# A nanobody interface with a Rhizopus HMG box protein

## The starting design

The starting design is a 122-residue nanobody (VHH) modelled against an HMG box domain-containing protein from Rhizopus. All structures and statements about binding here come from computation, not measurement.

Target sequence: MKTSTRSRSDASKIPRPMNSFMIYRLEKQREIVKECPGANHRDISKIIAKWWKEMSEEEKQSYRTKALMARHEHSQR

Starting nanobody: QVQLQESGGGLVQAGGSLRLSCAASGNISIDDIMGWYRQAPGKEREFVASIISDSIIYYADSVKGRFTISRDNAKNTVYLQMNSLKPEDTAVYYCAVTAIRGASSSGRKTYWGQGTQVTVSS

The two are predicted to dock like this:
């Protein structure tokens, strides 16, 4: 499965809850920067996107659950 | 479980070269971050170089242009070619492998080697 290009056209002032890929990317970006302090953010984003595309559906489900929980918390306000 | 075995350290004159090797045993993925760190007496351990997959390579500014990291995935081995060595490069060099691609609900795991001494005399 390819990660589709995300188009963010919203001009919303209220941040949307993160989707499953965004949660994964934020998490992995932090971890990579810790291990590779000089890493270029574009290069980091490319490798994370590759990892997401290669992940099993089972592993992705973990992040889908996190995204659902974040969406639920957002709706509580 | 991952075990790391560094080799190639030693004594060398300034301007010389050394090649460090780090052989990993156990389950290593091409997507794991492999890297080199060093620690001089009285200093904190500092980053030297890293390689992610076989496509993203990063160096500390102090070694850029002199050191080259490379990886042989068939042998689960990472190398550090150190050229134009300076006395300031004197340190214990540590190999590290960090598994971070998968879900990190249990946190990431970093494995360290025992270190190999590099001494650069003037």
């Amino acid at each position: 499965m390819k990660t589709s290009t995300r188009s963010r056209s919203d001009a919303s002032k209220i941040p949307r809850p993160m989707n499953s890929f965004m949660i994964y990317r934020l998490e992995k970006q932090r971890e990579i920067v810790k291990e590779c302090p000089g890493a270029n953010h574009r290069d980091i984003s490319k490798i994370i996107a590759k990892w997401w595309k290669e992940m099993s559906e089972e592993e992705k489900q973990s992040y889908r659950t996190k995204a659902l929980m974040a969406r639920h918390e957002h709706s509580q306000r | 479980q991952v075990q790391l075995q560094e080799s190639g350290g030693g004594l060398v004159q300034a301007g010389g070269s050394l090649r460090l090797s780090c052989a990993a045993s156990g389950n290593i993925s091409i997507d794991d971050i492999m890297g080199w760190y060093r620690q001089a007496p009285g200093k904190e351990r500092e980053f030297v170089a890293s390689i992610i997959s076989d496509s993203i390579i990063y160096y500390a500014d102090s070694v850029k242009g002199r050191f080259t990291i490379s990886r042989d995935n068939a042998k689960n081995t990472v190398y550090l070619q150190m050229n134009s060595l300076k006395p300031e490069d004197t340190a214990v060099y540590y190999c590290a492998v960090t598994a971070i691609r998968g879900a990190s609900s249990s946190g990431r795991k970093t494995y360290w080697g025992q270190g190999t001494q590099v001494t650069v005399s003037s």

Residues are numbered sequentially along each chain, not by an antibody scheme. The nanobody's CDR3 lies against the target's helices, reaching Y24, E27, K28, W51, E54 and Y63. CDR2 covers target I32, I47 and the loop around C36, while CDR1 meets target E35, K50 and W51. Every change is made in the nanobody, and each mutant is compared with the baseline, the best design up to that point.

## CDR1 and the edges of the site

The first mutant combines D31K and R108I. Binder D31 forms a salt bridge with target K50 and hydrogen-bonds to W51, though it lies near the like-charged E54; binder R108 pairs with target E35. Predicted binding is reduced, and no reliable pose emerges. Losing both charge pairs while placing a lysine beside target K50 is a plausible cause.

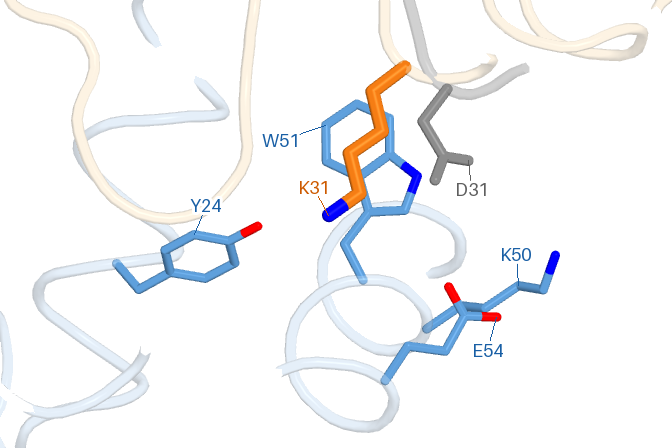
D31K near target Y24, K50, W51 and E54, with the old side chain gray, the new one orange and target residues blue. Dashes in these pictures mark polar contacts in a single prediction; the description keeps to bonds found in a majority of the models.

I33L and I100P alter two isoleucines, the first resting on target E35, the second on E31, I32 and W51 with a backbone hydrogen bond to K28. The modelled interaction gets weaker, and the placement becomes uncertain. Proline lacks an amide hydrogen and restricts the backbone, so it may disturb CDR3, although the leucine could also contribute.

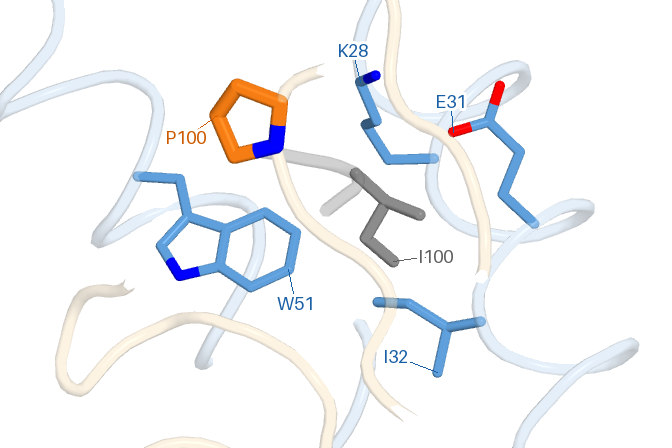
I100P laid onto the baseline pose, with target K28, E31, I32 and W51.

S50T changes a residue that grazes target E35 and C36, and T110S one with no lasting contact. Predicted binding is essentially unchanged, and the baseline stays. Binder R101 gains a salt bridge to target E59, but both new residues remain peripheral, which probably explains the tolerance.

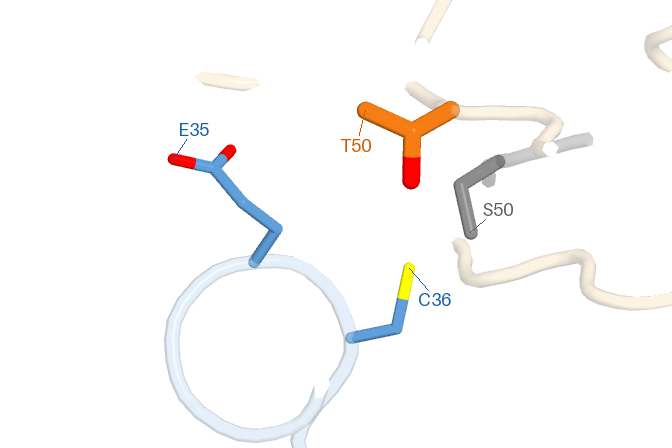
S50T beside target E35 and C36.

D31Y again replaces the partner of target K50, this time with S53L at a serine that brushes target I47. The pair is predicted to diminish binding and yields no dependable pose. Both mutants lacking D31 behave this way, suggesting that its charge matters, though each carries a second change.

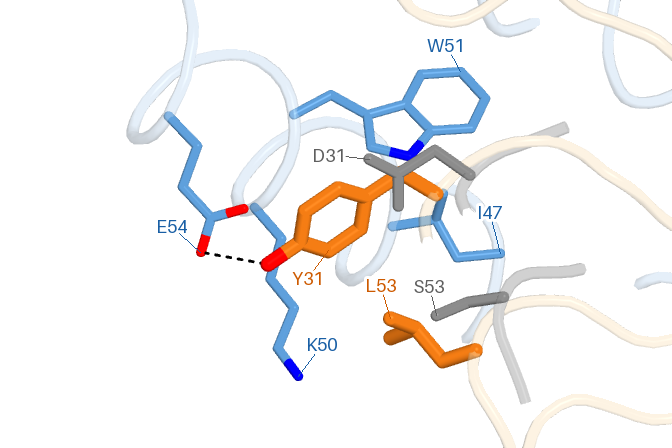
D31Y and S53L with target I47, K50, W51 and E54.

## The CDR3 tip and the CDR2 flank

R101K and A103P come next. Binder R101 packs on target W51, pairs with E54 and makes a backbone hydrogen bond to Y24, while A103 touches Y63. Predicted binding is improved, and this mutant becomes the baseline. Lysine keeps those three interactions, and proline reaches target M55 and E59 as well as Y63. Binder R108 switches its salt bridge from target E35 to E31. The proline ring may both fill space and stiffen the loop.

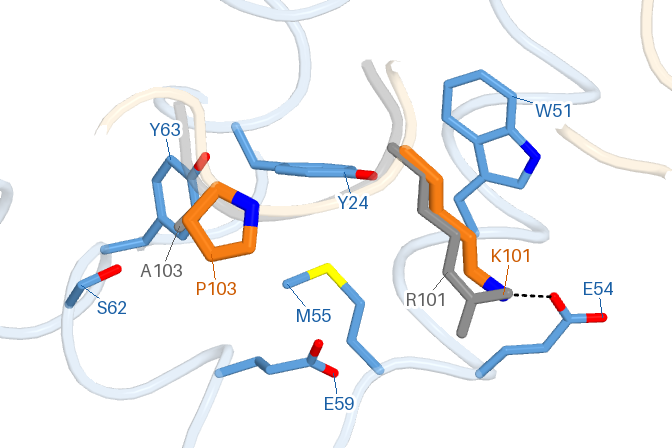
R101K and A103P with target Y24, W51, E54, M55, E59 and Y63.

I52M replaces a residue lying on target I32, C36 and W51, and P103F replaces the proline against M55, E59 and Y63. The modelled interaction weakens. Methionine trades target C36 for I47, while phenylalanine holds only a backbone hydrogen bond to Y63, and binder S104 loses its bonds to target E27. The aromatic ring may be too large to seat the tip.

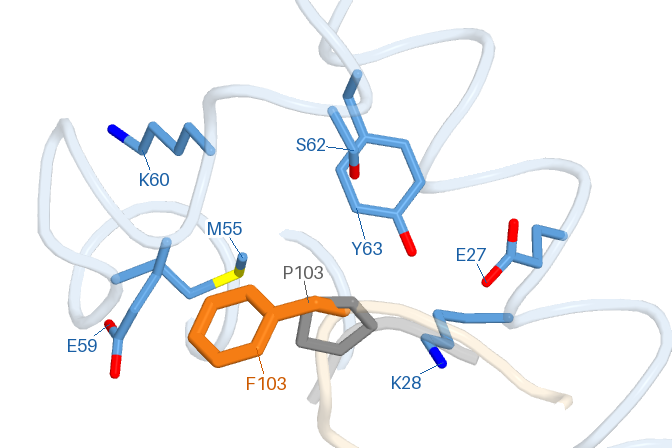
P103F among target E27, M55, E59 and Y63.

In CDR2, S55T changes a residue at the fringe of target D43 and I47, and Y58S removes a ring lying on C36, P37 and G38. Together they are predicted to boost binding, and both are kept. Binder S58 hydrogen-bonds to the backbone of target P37. Binder F47 now packs on that proline, S50 bonds to the target's E35 backbone, and I56 reaches C36. The smaller residue at 58 probably lets the target loop settle closer.

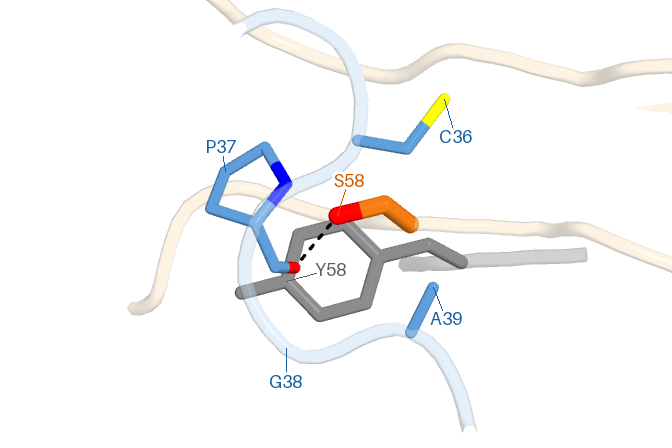
Y58S against target C36, P37, G38 and A39.

T55S and K101R restore two starting residues, at a threonine skimming target D43 and the lysine paired with E54. Predicted binding stays about level, so neither is adopted. Arginine adds a salt bridge to target E59, while binder P103 loses M55 and S50 loses its hydrogen bond. This hints that A103P and Y58S account for the earlier gains, without isolating either.

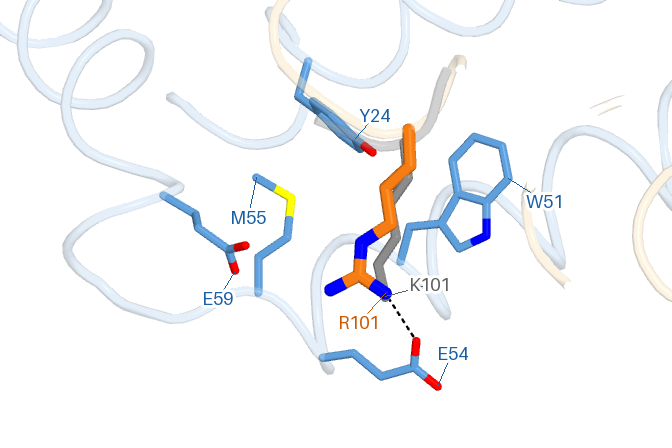
K101R with target Y24, W51, E54, M55 and E59.

S58A removes the hydroxyl beside the target's P37 backbone, and K101Y removes the charge facing E54. Predicted binding is reduced. Alanine still touches target C36 and P37, and tyrosine still packs on W51, but the hydrogen bond to P37 and the salt bridge are gone. Packing alone apparently does not compensate.

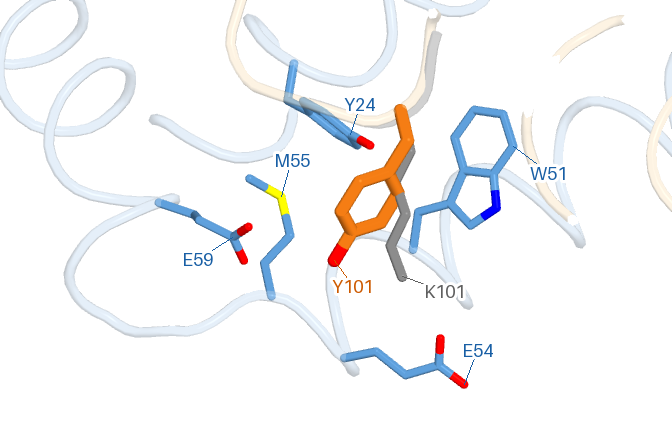
K101Y with target Y24, W51, E54, M55 and E59.

## Around target W51 and the C36–A39 loop

I52L and I100V alter two residues that both touch target I32 and W51, with I52 also on C36 and I100 on E31. The modelled interaction gets stronger, giving a new baseline. Leucine exchanges target C36 for I47, and valine gives up I32. Binder I33 now packs on target I32 and C36, and S58 adds a hydrogen bond to the C36 backbone. These modest shifts in shape seem to let neighbouring residues fit more closely.

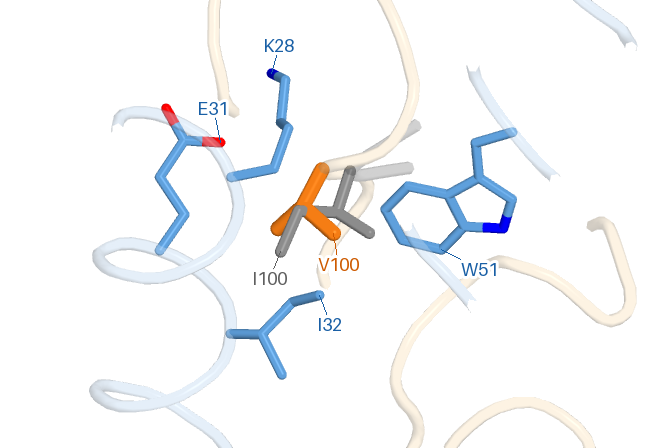
I100V with target K28, E31, I32 and W51.

S58I and K101L put aliphatic side chains in place of the serine bonded to the target loop and the lysine contacting Y24, W51 and E54. Predicted binding is sharply reduced. Isoleucine touches target C36, P37 and A39 without hydrogen bonds, and leucine retains only W51. The salt bridge between binder D31 and target K50 also disappears. Losing polar anchors on both sides of the site is the likely explanation.

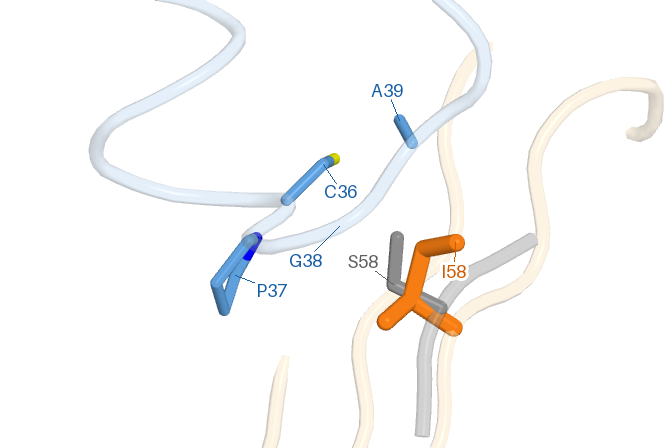
S58I against target C36, P37, G38 and A39.

T55A trims a marginal neighbour of target D43, while I56W enlarges a residue packed on C36, D43, I44 and I47. This combination is predicted to diminish binding. Alanine makes no lasting contact, and tryptophan reaches target A39 and N40 but leaves I47. Binder S58 loses its bond to target C36, suggesting that the bulky ring displaces the loop.

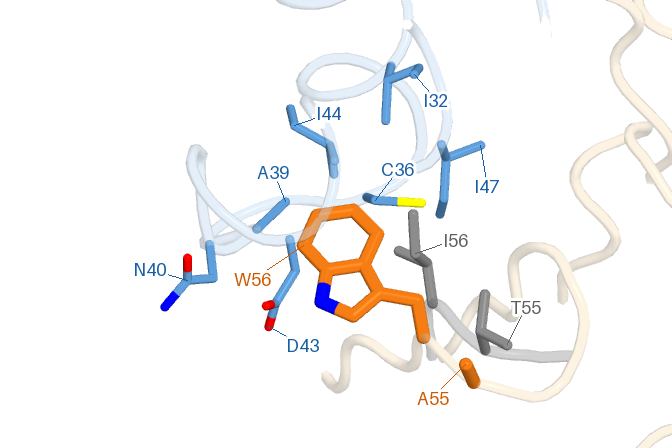
I56W and T55A with target C36, A39, N40, D43, I44 and I47.

V100G removes a side chain lying on target E31 and W51, and G102Y adds one where only the backbone bonds to K28. The modelled interaction is weaker. Both backbone bonds to target K28 survive and tyrosine touches E59, but position 100 loses its packing, binder D31 its salt bridge and P103 its contact with M55. Moving bulk away from target W51 may loosen the fit.

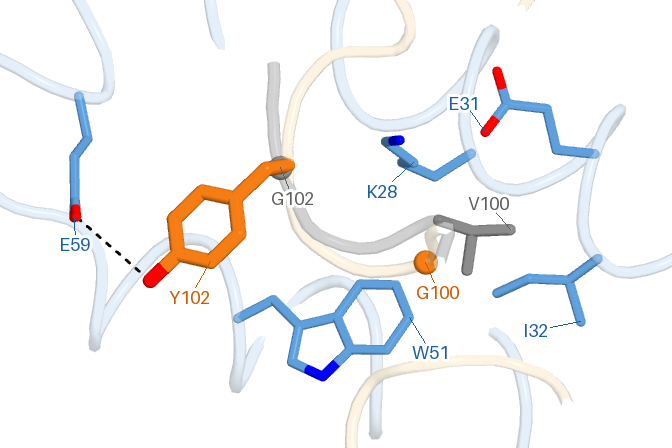
V100G and G102Y with target K28, E31, I32, W51 and E59.

## CDR2 and its CDR3 neighbours

L52Y replaces the leucine on target I32, I47 and W51, and S53G removes a slight contact with I47. Predicted binding drops. Tyrosine hydrogen-bonds to target W51 but leaves I32, while glycine touches nothing consistently. Binder I33 also loses target I32, and I56 loses I44, so the ring may wedge the hydrophobic surfaces apart.

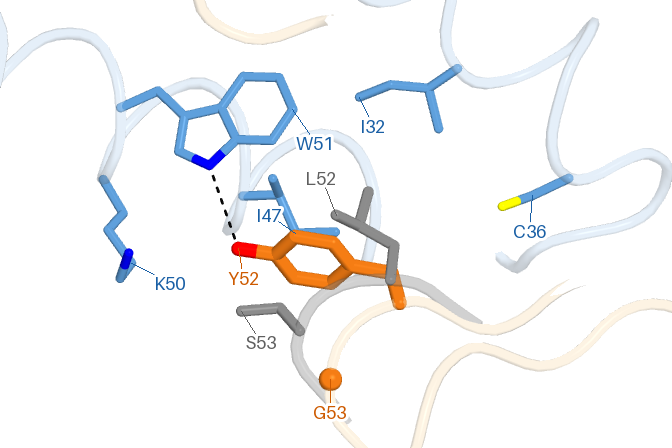
L52Y and S53G with target I32, C36, I47, K50 and W51.

L52A shortens the same leucine, and T98D changes a residue packed on target E35. The pair is predicted to diminish binding greatly, with no well-defined pose. Alanine would leave a hydrophobic gap and aspartate would face a like charge; either could be responsible.

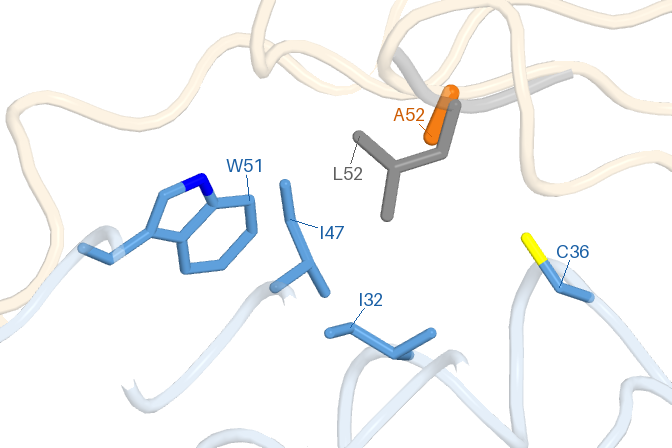
L52A laid onto the baseline pose, with target I32, C36, I47 and W51.

L52Y returns with S104N, which replaces a serine that hydrogen-bonds to target E27 and, through its backbone, Y63. The modelled interaction gets much weaker. Tyrosine again loses target I32, and asparagine keeps only the bond to Y63. The steeper fall than with S53G suggests that the bond to E27 is valuable.

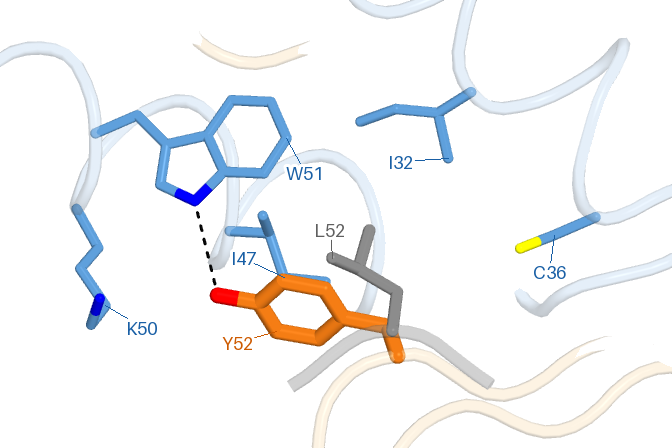
L52Y with target I32, C36, I47, K50 and W51.

L52D and S58E introduce acids at the leucine on target I32, I47 and W51 and at the serine bonded to the loop backbone. Predicted binding is greatly reduced, and the complex has no trustworthy arrangement. Burying charge in a hydrophobic patch is probably costly, and glutamate cannot donate serine's hydrogen bonds.

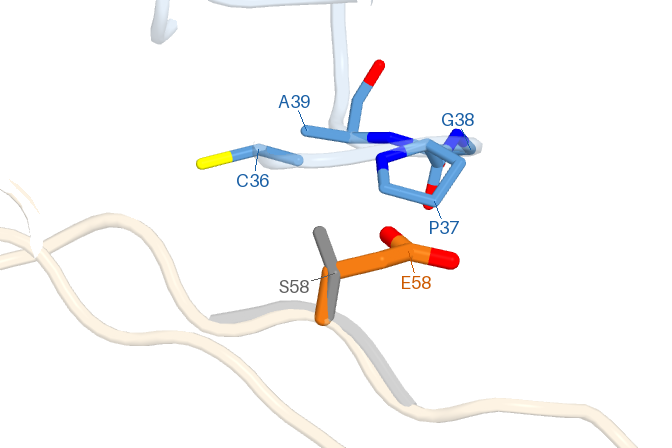
S58E laid onto the baseline pose, with target C36, P37, G38 and A39.

S58F replaces that serine with a ring, while V100I restores isoleucine at the position touching target E31 and W51. The modelled interaction weakens markedly. Phenylalanine lies on target C36, P37 and G38 without hydrogen bonds, and isoleucine trades E31 for I32. Binder I33 loses target I32, and framework Y37 loses its bond to target E35. Added bulk at both positions may undo the close fit.

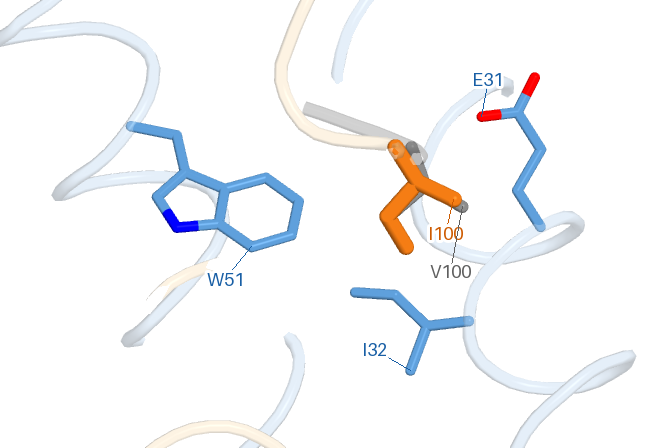
V100I with target E31, I32 and W51.

## The final design

The best design carries I52L, S55T, Y58S, I100V, R101K and A103P. Its predicted binding is far stronger than that of the start, and its interface is modelled with confidence.

Final nanobody: QVQLQESGGGLVQAGGSLRLSCAASGNISIDDIMGWYRQAPGKEREFVASILSDTIISYADSVKGRFTISRDNAKNTVYLQMNSLKPEDTAVYYCAVTAVKGPSSSGRKTYWGQGTQVTVSS

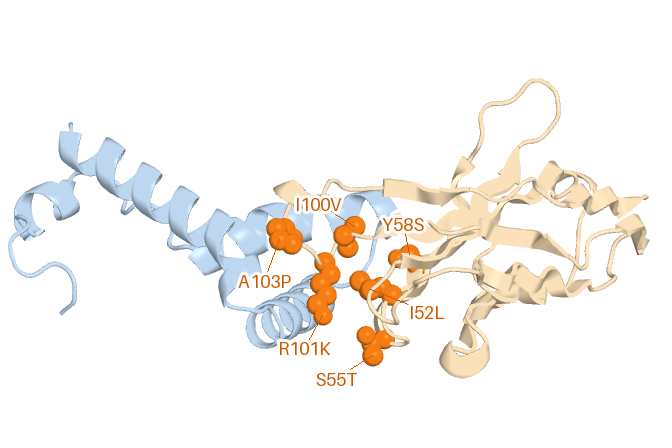
The final complex, with the target pale blue, the nanobody pale orange and side chains that differ from the start as orange spheres.

## What the target wants from a binder

Because changes come in pairs, preferences at single positions remain inferences. The predictions favor medium-sized aliphatic side chains over the target's hydrophobic patch of I32, I44, I47 and W51, supplied by binder I33, L52, I56 and V100. Against the target's C36–P37 loop, they favor a small hydrogen-bond donor, serine at binder position 58.

Around this core, the favored binder has aspartate at 31 for target K50, lysine or arginine at 101 for E54, and serine at 104 for E27. Proline at 103 fits against target M55 and Y63, while the CDR3 backbone bonds to Y24, K28 and Y63. Binder positions 50, 55 and 110 appear to accept serine or threonine.

The predictions argue against aromatic rings at binder positions 52, 56, 58 and 103, acids at 52, 58 and 98, and proline at 100. They also disfavor stripping the side chains at 52 and 100 or removing the charges at 31 and 101.